Designing a minibinder against hemerythrin

The target is a hemerythrin from Planctomycetota, possibly one domain of a larger protein. The site spans the surface of its helices and the neighbouring loops, including the N-terminal stretch, and a 78-residue minibinder lies against it with its second and third helices.

Target sequence: MAIQWTESLSVGVGTIDEQHKGIFSRVNNLLSAMAQGKGRDEVGKVIVFLADYVVKHFSAEEAIMAKNNYDGLPSQKAEHALFIKDFSALKKEFETKGVTPHLVIQVQQKICNWLTNHIGNEDKKIGAFLKMKV

Starting binder: QSLAERYARIAREDPEMGRMFMARLDFLMELAREERAAAGQSAEGSEEEEEATRRELMSLLLPLYAQMVRLKRRFNSQ

Folding the sequences together gives this model.
Amino acid sequence: MAIQWTESLSVGVGTIDEQHKGIFSRVNNLLSAMAQGKGRDEVGKVIVFLADYVVKHFSAEEAIMAKNNYDGLPSQKAEHALFIKDFSALKKEFETKGVTPHLVIQVQQKICNWLTNHIGNEDKKIGAFLKMKV
Amino acid sequence: QSLAERYARIAREDPEMGRMFMARLDFLMELAREERAAAGQSAEGSEEEEEATRRELMSLLLPLYAQMVRLKRRFNSQ
């Protein structure tokens, strides 16, 4: 597995942590599929999964932020909307053109951006906030 | 720094990521050949065309895989 979810990435909410593990699993499947001769099928499956799933995932995160009065919620909603737009555009490109070199590169680029900005930055802030609540 | 040197750095740092890079590059080359065939051209192209395509795809992939090595280190070493 290329990049694994570890306990250091926990945000302290079991349902959100499980959703993150699921997304990491799908990303790792995409990364390994080329070596197994399944690249075209797996690219299509991952694009559709991520485009549909991130809406549900971000709604769950926003509900937790709202319940805990996280003051960064408006900024997080704006970032979530950008990710949703990105993955929706990838799904539309897939449905229009199928699997192309451009699509595969863009999917990986958006996934890398998501891992960097959402997991690496935003969830770190939320996790710290939740740990400070007594 | 040349493409070969950039790849070698990734593969030395993370051999698994280096293998995944090469598998992805081979897959993209296959897709590029299919794209040429769909446009009514020879799927394989000339040796020069194949090498140019490979260099272009490497230049797009290398920064992504360098970022992934850094993310893996950051996320999995904590």
């Amino acid at each position: 597995m290329a990049i694994q979810w570890t306990e250091s990435l926990s945000v302290g909410v079991g349902t959100i942590d499980e959703q993150h593990k699921g997304i990491f699993s799908r990303v790792n499947n995409l990364l390994s599929a080329m070596a197994q001769g399944k690249g075209r099928d797996e690219v299509g499956k991952v694009i559709v999964f991520l485009a549909d799933y991130v809406v549900k995932h971000f709604s769950a995160e926003e509900a937790i932020m709202a319940k805990n009065n996280y003051d960064g919620l408006p900024s997080q909603k704006a970032e979530h909307a950008l990710f949703i737009k990105d993955f929706s555009a990838l799904k539309k490109e897939f449905e229009t053109k199928g699997v192309t070199p451009h699509l595969v590169i863009q999917v990986q680029q958006k996934i890398c951006n998501w891992l960097t900005n959402h997991i690496g930055n935003e969830d770190k802030k939320i996790g710290a906030f939740l740990k400070m609540k007594v | 720094q040349s493409l070969a040197e950039r790849y070698a750095r990734i593969a030395r740092e993370d051999p698994e990521m280096g293998r995944m890079f090469m598998a992805r590059l081979d897959f993209l080359m296959e897709l590029a050949r299919e794209e040429r065939a769909a446009a009514g051209q020879s799927a394989e192209g000339s040796e020069e065309e194949e090498e140019a395509t490979r260099r272009e795809l490497m230049s797009l992939l290398l920064p992504l895989y360098a970022q992934m090595v850094r993310l893996k280190r950051r996320f999995n070493s904590q």

All structures and binding effects here come from computational prediction, and none from laboratory measurement. Every mutation is in the binder, and each variant is built on and compared with the incumbent, the best design so far.

Q: Phe27 packs against the target's Met34, Gly39, Arg40 and Val104, while Leu57 grazes its Pro101 and Ile105. Where does a variant with Phe27 to Asn and Leu57 to Arg land relative to the incumbent?

A: Far below it in predicted binding. No reliable pose emerges, so the new contacts are unknown. Losing the ring's broad nonpolar surface is a plausible cause, but the new charge could also matter.

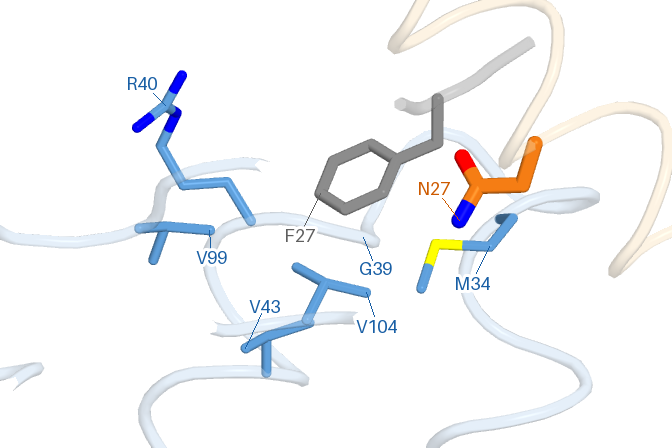
Phe27 to Asn, overlaid on the earlier design's pose, with the old side chain gray, the new one orange and target residues, including Met34, Arg40 and Val104, blue. In every panel, a dashed line is a polar contact in that particular model; only those that persist from model to model count as bonds in the text.

Q: Phe27 has those same partners, and Lys72 rests on the target's Ala2 and Ile3. Do Phe27 to Tyr and Lys72 to Val help or harm binding?

A: They harm it, the prediction says. Tyr27 hydrogen-bonds to the backbone of target Arg40 but leaves Val104, and Val72 reaches only target Ile3. The new bond may not repay the lost packing.

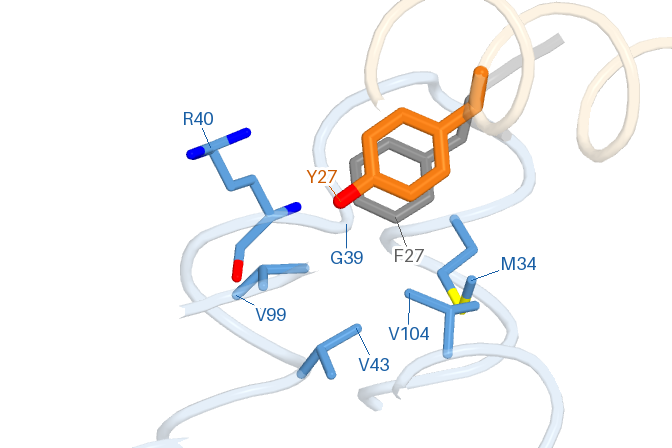
Phe27 to Tyr beside target Met34, Gly39, Arg40 and Val104.

Q: Met20, in the second helix, touches the target's Ala2 and Leu31. Is the binder worse after Met20 to Leu?

A: No, it is predicted to bind better, and becomes the incumbent. Leu20 keeps only target Leu31, so the contacts do not explain the gain. Perhaps the less flexible leucine gives up less freedom on binding.

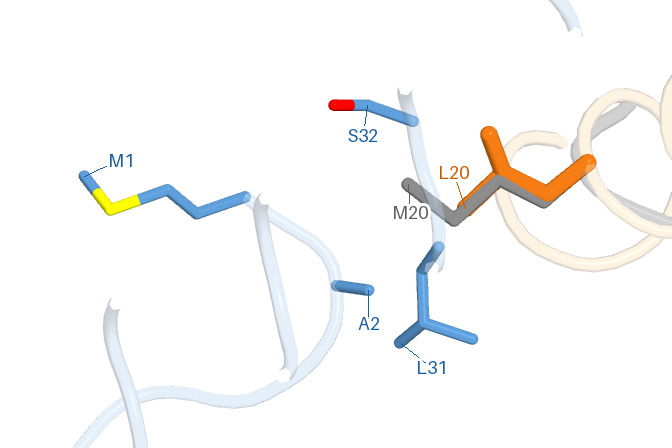
Met20 to Leu near target Ala2 and Leu31.

Q: Neither Ser2, in the opening loop, nor Ala11, in the first helix, steadily touches the target. Suppose Ser2 to Thr and Ala11 to Glu were present. Would this be a poorer binder?

A: No, a better one by prediction, and both mutations carry forward. The new residues also lack steady target contacts, so any benefit is presumably indirect.

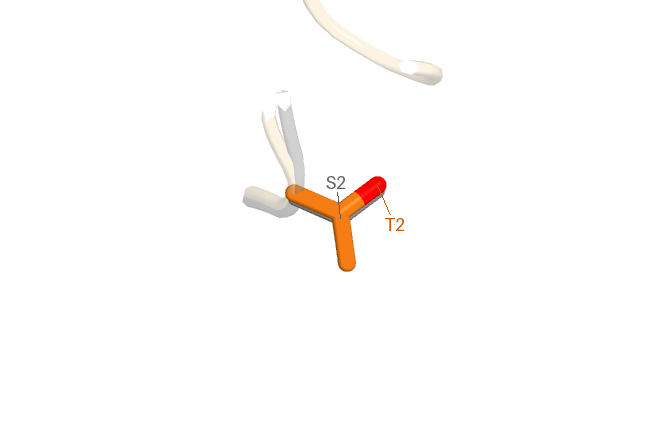
Ser2 to Thr, with no target residue near enough to draw.

Q: Arg74, in the third helix, packs on target Gly120 and hydrogen-bonds to its backbone and to Asn121. Would you expect Arg74 to Met to loosen the binder's hold?

A: Yes, the modelled hold loosens greatly. Met74 merely brushes target Thr116. Its side chain cannot donate hydrogen bonds as arginine's does, which probably costs this end of the helix an anchor.

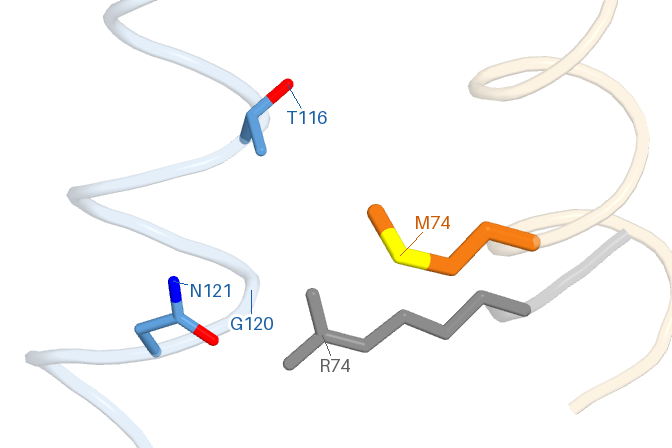
Arg74 to Met beside target Thr116, Gly120 and Asn121.

Q: Glu34 forms a salt bridge with target Arg40, and Phe75 nestles among the target's Ile3, Leu9, Phe24, Leu115, Ile119 and Gly120. Where do Glu34 to Gln and Phe75 to Tyr place the variant?

A: Far below the incumbent, as computed. Neutral Gln34 loses the salt bridge. Tyr75 hydrogen-bonds to the backbone of target Leu115 but retains packing only on Leu9. Either loss could be responsible.

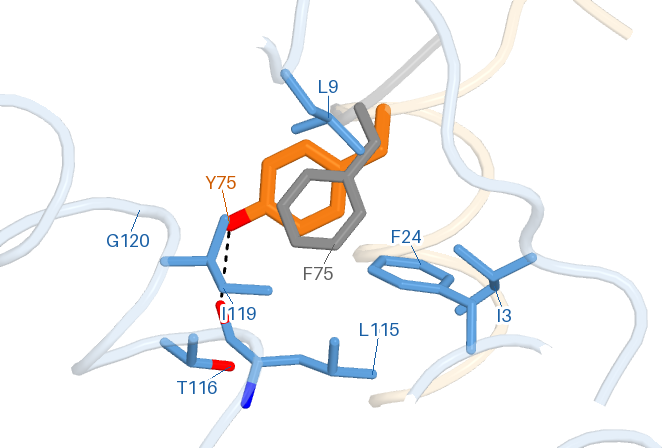
Phe75 to Tyr among target Leu9, Phe24, Leu115 and Ile119.

Q: Arg24 lies against the target's Met34 and Val104 and hydrogen-bonds to its Gln108, while Asp26 has no steady partner there. Do Arg24 to Asn and Asp26 to Ala help or harm?

A: They help predicted binding, and this variant is the new incumbent. Asn24 keeps target Met34 and the bond to Gln108, and Ala26 stays clear of the target. A compact amide may suffice here, and alanine favors helices more than aspartate does, but the two effects cannot be separated.

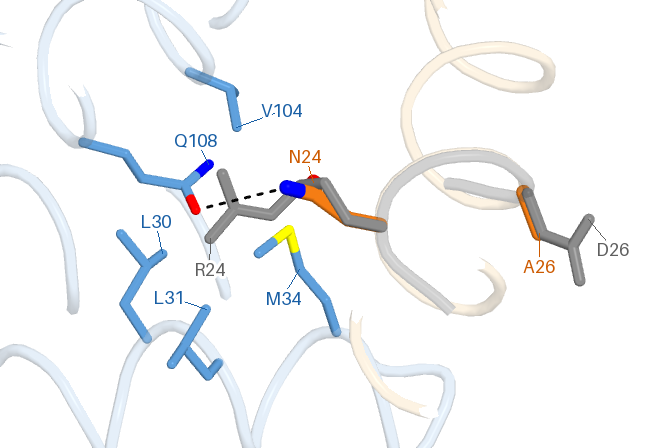
Arg24 to Asn and Asp26 to Ala, with target Met34, Val104 and Gln108.

Q: Phe75 now contacts the target's Ile3, Leu9, Phe24 and Ile119. Is the binder worse after Phe75 to Gln?

A: Yes, it is expected to bind worse. Gln75 packs only on target Leu9, and its backbone hydrogen bond shifts from target Thr6 to Ser8. A polar amide seems a poor filling for this hydrophobic pocket.

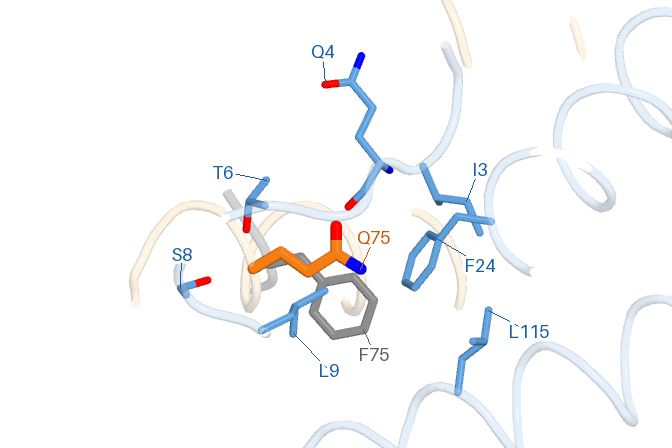
Phe75 to Gln near target Ile3, Ser8, Leu9 and Phe24.

Q: Met17 covers the target's Ala2 and Ile3, and Leu71 sits on its Cys112, Leu115 and Thr116. With Met17 to Val and Leu71 to Tyr, would this be a poorer binder?

A: Yes, a much poorer one in the model. The shorter Val17 loses steady contact, while Tyr71 trades target Cys112 and Leu115 for Ile3 and Phe24. Too little reach at one position, too much bulk at the other, or both may be to blame.

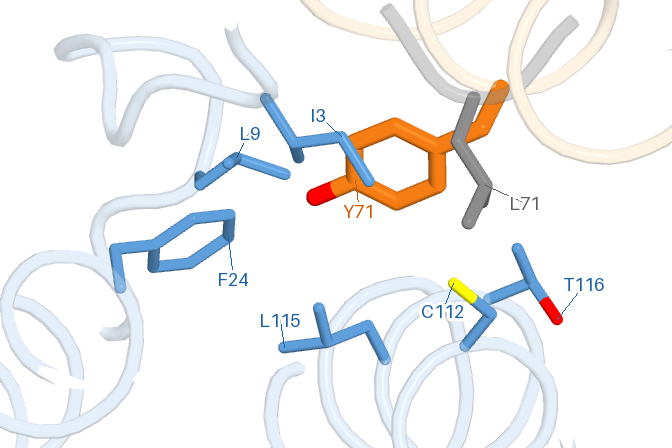
Leu71 to Tyr among target Ile3, Phe24, Cys112 and Thr116.

Q: Glu34 pairs with target Arg40, and Leu64 lies across the target's Gln108, Gln109 and Cys112. Would you expect Glu34 to Val and Leu64 to Tyr to loosen the hold?

A: Yes, the predicted hold is far looser. Val34 scarcely reaches target Arg40, and Tyr64 gives up Gln109. The salt bridge again looks valuable, though the larger ring may share the blame.

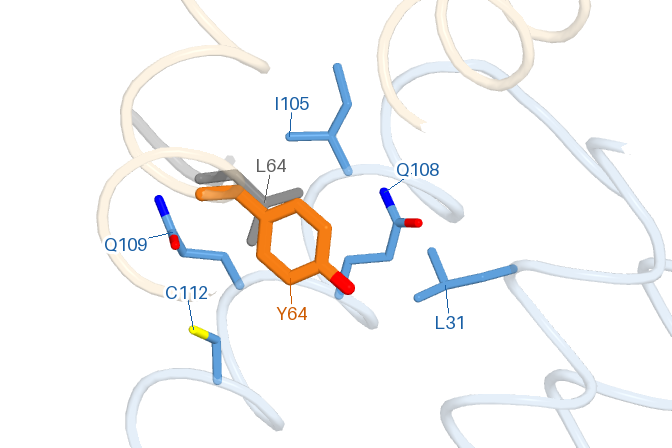
Leu64 to Tyr beside target Gln108, Gln109 and Cys112.

Q: Ala23 touches target Ala35, and Phe75 occupies its hydrophobic pocket. Where does a variant with Ala23 to Gln and Phe75 to Tyr land?

A: Below the incumbent in computed binding. Gln23 still touches target Ala35. Tyr75 again bonds to the backbone of target Leu115 but leaves Ile3, Phe24 and Ile119. The hydroxyl may pull the ring out of place, although tyrosine is not tested alone.

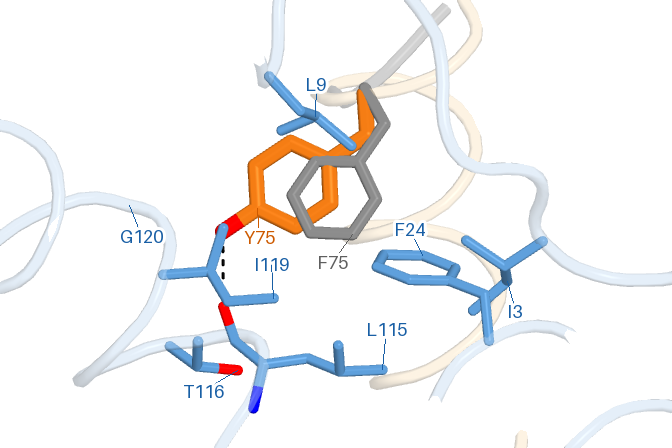
Phe75 to Tyr with target Ile3, Phe24, Leu115 and Ile119.

Q: Leu60 rests on target Ile105, and Leu64 on the target's Gln108, Gln109 and Cys112. Do Leu60 to Val and Leu64 to Phe help or harm?

A: They are predicted to harm binding. Val60 retains target Ile105, while Phe64 exchanges target Gln109 for Leu31. Both remain hydrophobic, so shape is the likelier problem.

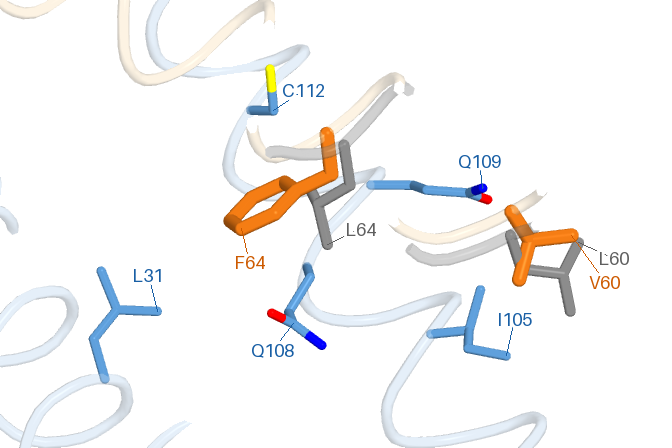
Leu64 to Phe and Leu60 to Val, with target Leu31, Ile105, Gln108 and Cys112.

Q: Leu71 packs on the target's Cys112, Leu115 and Thr116. Is the binder worse after Leu71 to Glu?

A: Yes, its modelled binding is far worse. Glu71 hydrogen-bonds to target Thr116 but abandons Cys112 and Leu115. The bond probably cannot offset placing a charge against a largely nonpolar patch.

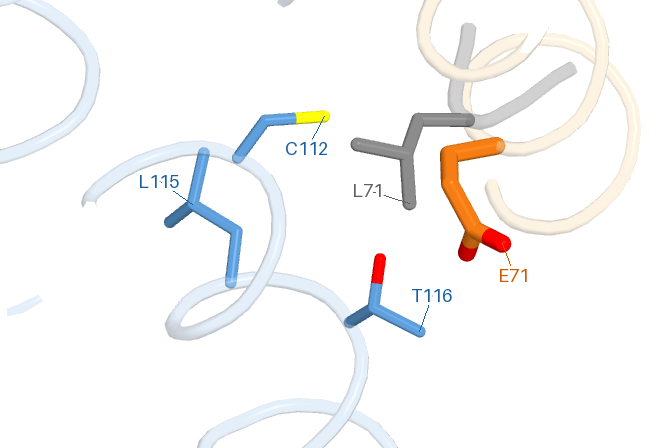
Leu71 to Glu beside target Cys112, Leu115 and Thr116.

Q: Glu35 only skims the target's Arg40, Thr100 and Pro101, while Phe75 meets its Ile3, Leu9, Phe24 and Ile119. Suppose Glu35 to Asp and Phe75 to Leu were present. Would this be a poorer binder?

A: No, it is predicted to be about as good, and the incumbent stays. Asp35 gains a salt bridge with target Arg40, and Leu75 keeps target Leu9 and Phe24. Leucine may be hydrophobic enough, or the new bridge may mask a loss.

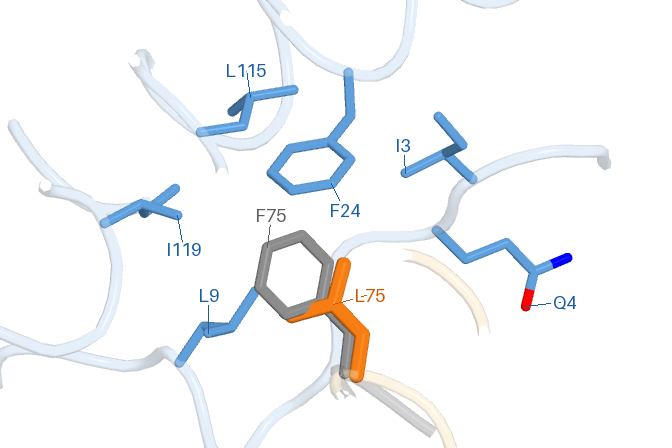
Phe75 to Leu among target Ile3, Leu9, Phe24 and Ile119.

Q: Ala32 lightly touches target Pro101, and Tyr65 grazes the target's Leu31 and Gln108. Would you expect Ala32 to Leu and Tyr65 to Phe to loosen the hold?

A: No, the computed hold is much the same, and neither is kept. Leu32 packs on target Pro101, while Phe65 remains marginal. Both positions seem peripheral.

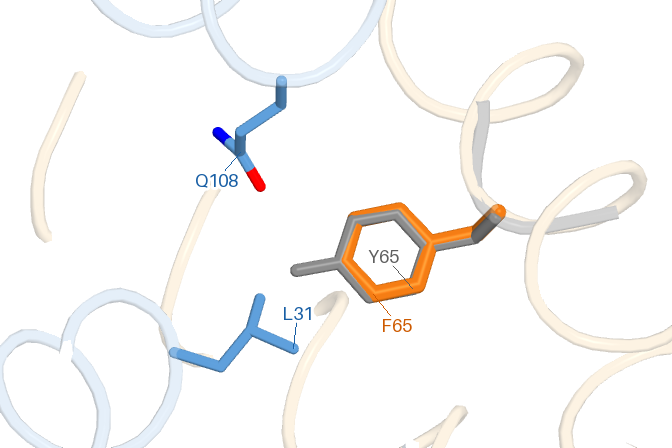
Tyr65 to Phe near target Leu31 and Gln108.

Q: Gln78, the binder's last residue, just brushes target Ser8. Where does Gln78 to Glu land?

A: On par with the incumbent by prediction, so it is not adopted. Glu78 makes the same faint contact, and its charge apparently finds no steady partner.

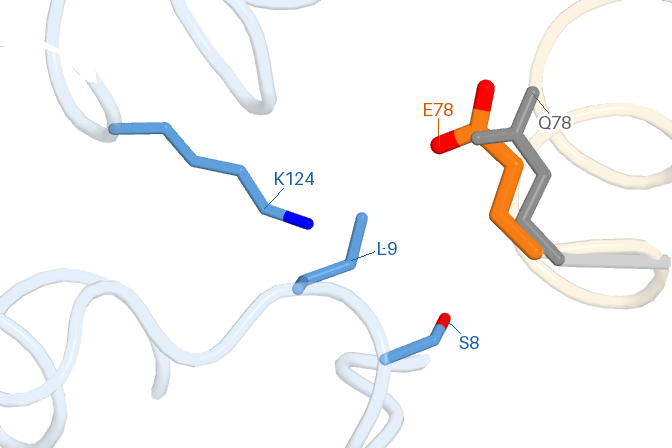
Gln78 to Glu near target Ser8, Leu9 and Lys124.

Q: Leu20 contacts target Leu31, and Leu64 spans the target's Gln108, Gln109 and Cys112. Do Leu20 to Ile and Leu64 to Gly help or harm?

A: They harm predicted binding greatly. Ile20 preserves its contact, but Gly64 has only a slight touch on target Cys112. Glycine removes packing and tends to destabilize helices, making it the likelier culprit.

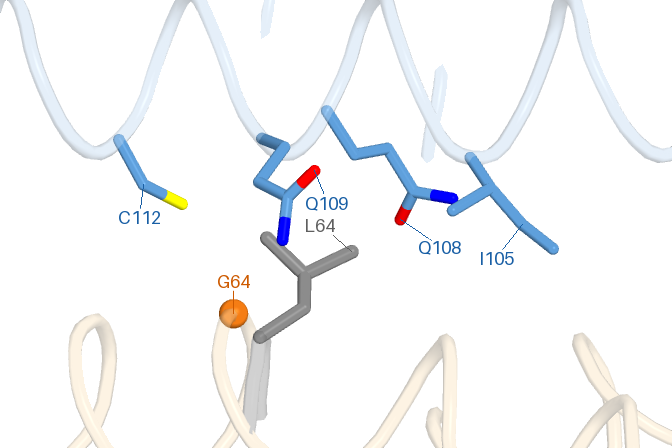
Leu64 to Gly beside target Gln108, Gln109 and Cys112.

The best design overall carries Ser2 to Thr, Ala11 to Glu, Met20 to Leu, Arg24 to Asn and Asp26 to Ala. It is predicted to bind far better than the starting binder, with a confidently modelled interface.

Final binder: QTLAERYARIEREDPEMGRLFMANLAFLMELAREERAAAGQSAEGSEEEEEATRRELMSLLLPLYAQMVRLKRRFNSQ

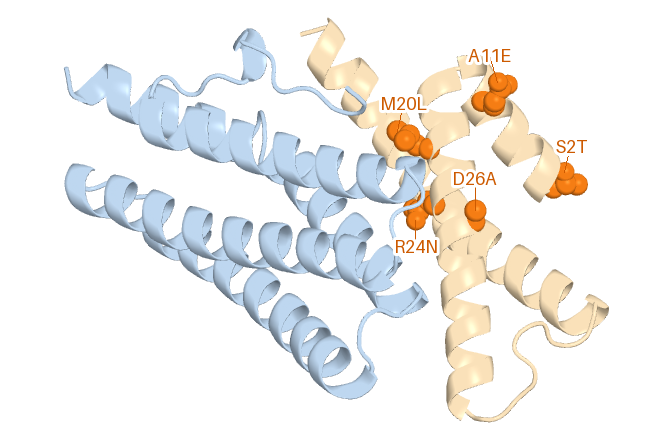
The final complex, with the target pale blue, the binder pale orange and side chains that differ from the start as orange spheres.

The predictions favor a hydrophobic interface held by a few polar anchors. On the binder's third helix, single mutations support Leu71 against target Cys112 and Leu115, Phe75 in the pocket around target Leu9 and Phe24, and Arg74 bonding to the target backbone near Ile119. Leucine may also serve at binder position 75. Paired mutations suggest keeping Leu64 over target Gln108 to Cys112.

On the second helix, the predictions favor Leu20 against target Leu31. Less certainly, because the mutations come in pairs, they favor Met17 reaching the target's N-terminus, Asn24 bonding to target Gln108, Phe27 against target Met34, and an acidic residue at 34 facing target Arg40.

They weigh against polar side chains at binder positions 71 and 75, a nonpolar one at 74 and, tentatively, rings or glycine at 64. Above all, they discourage giving up nonpolar packing to gain a hydrogen bond.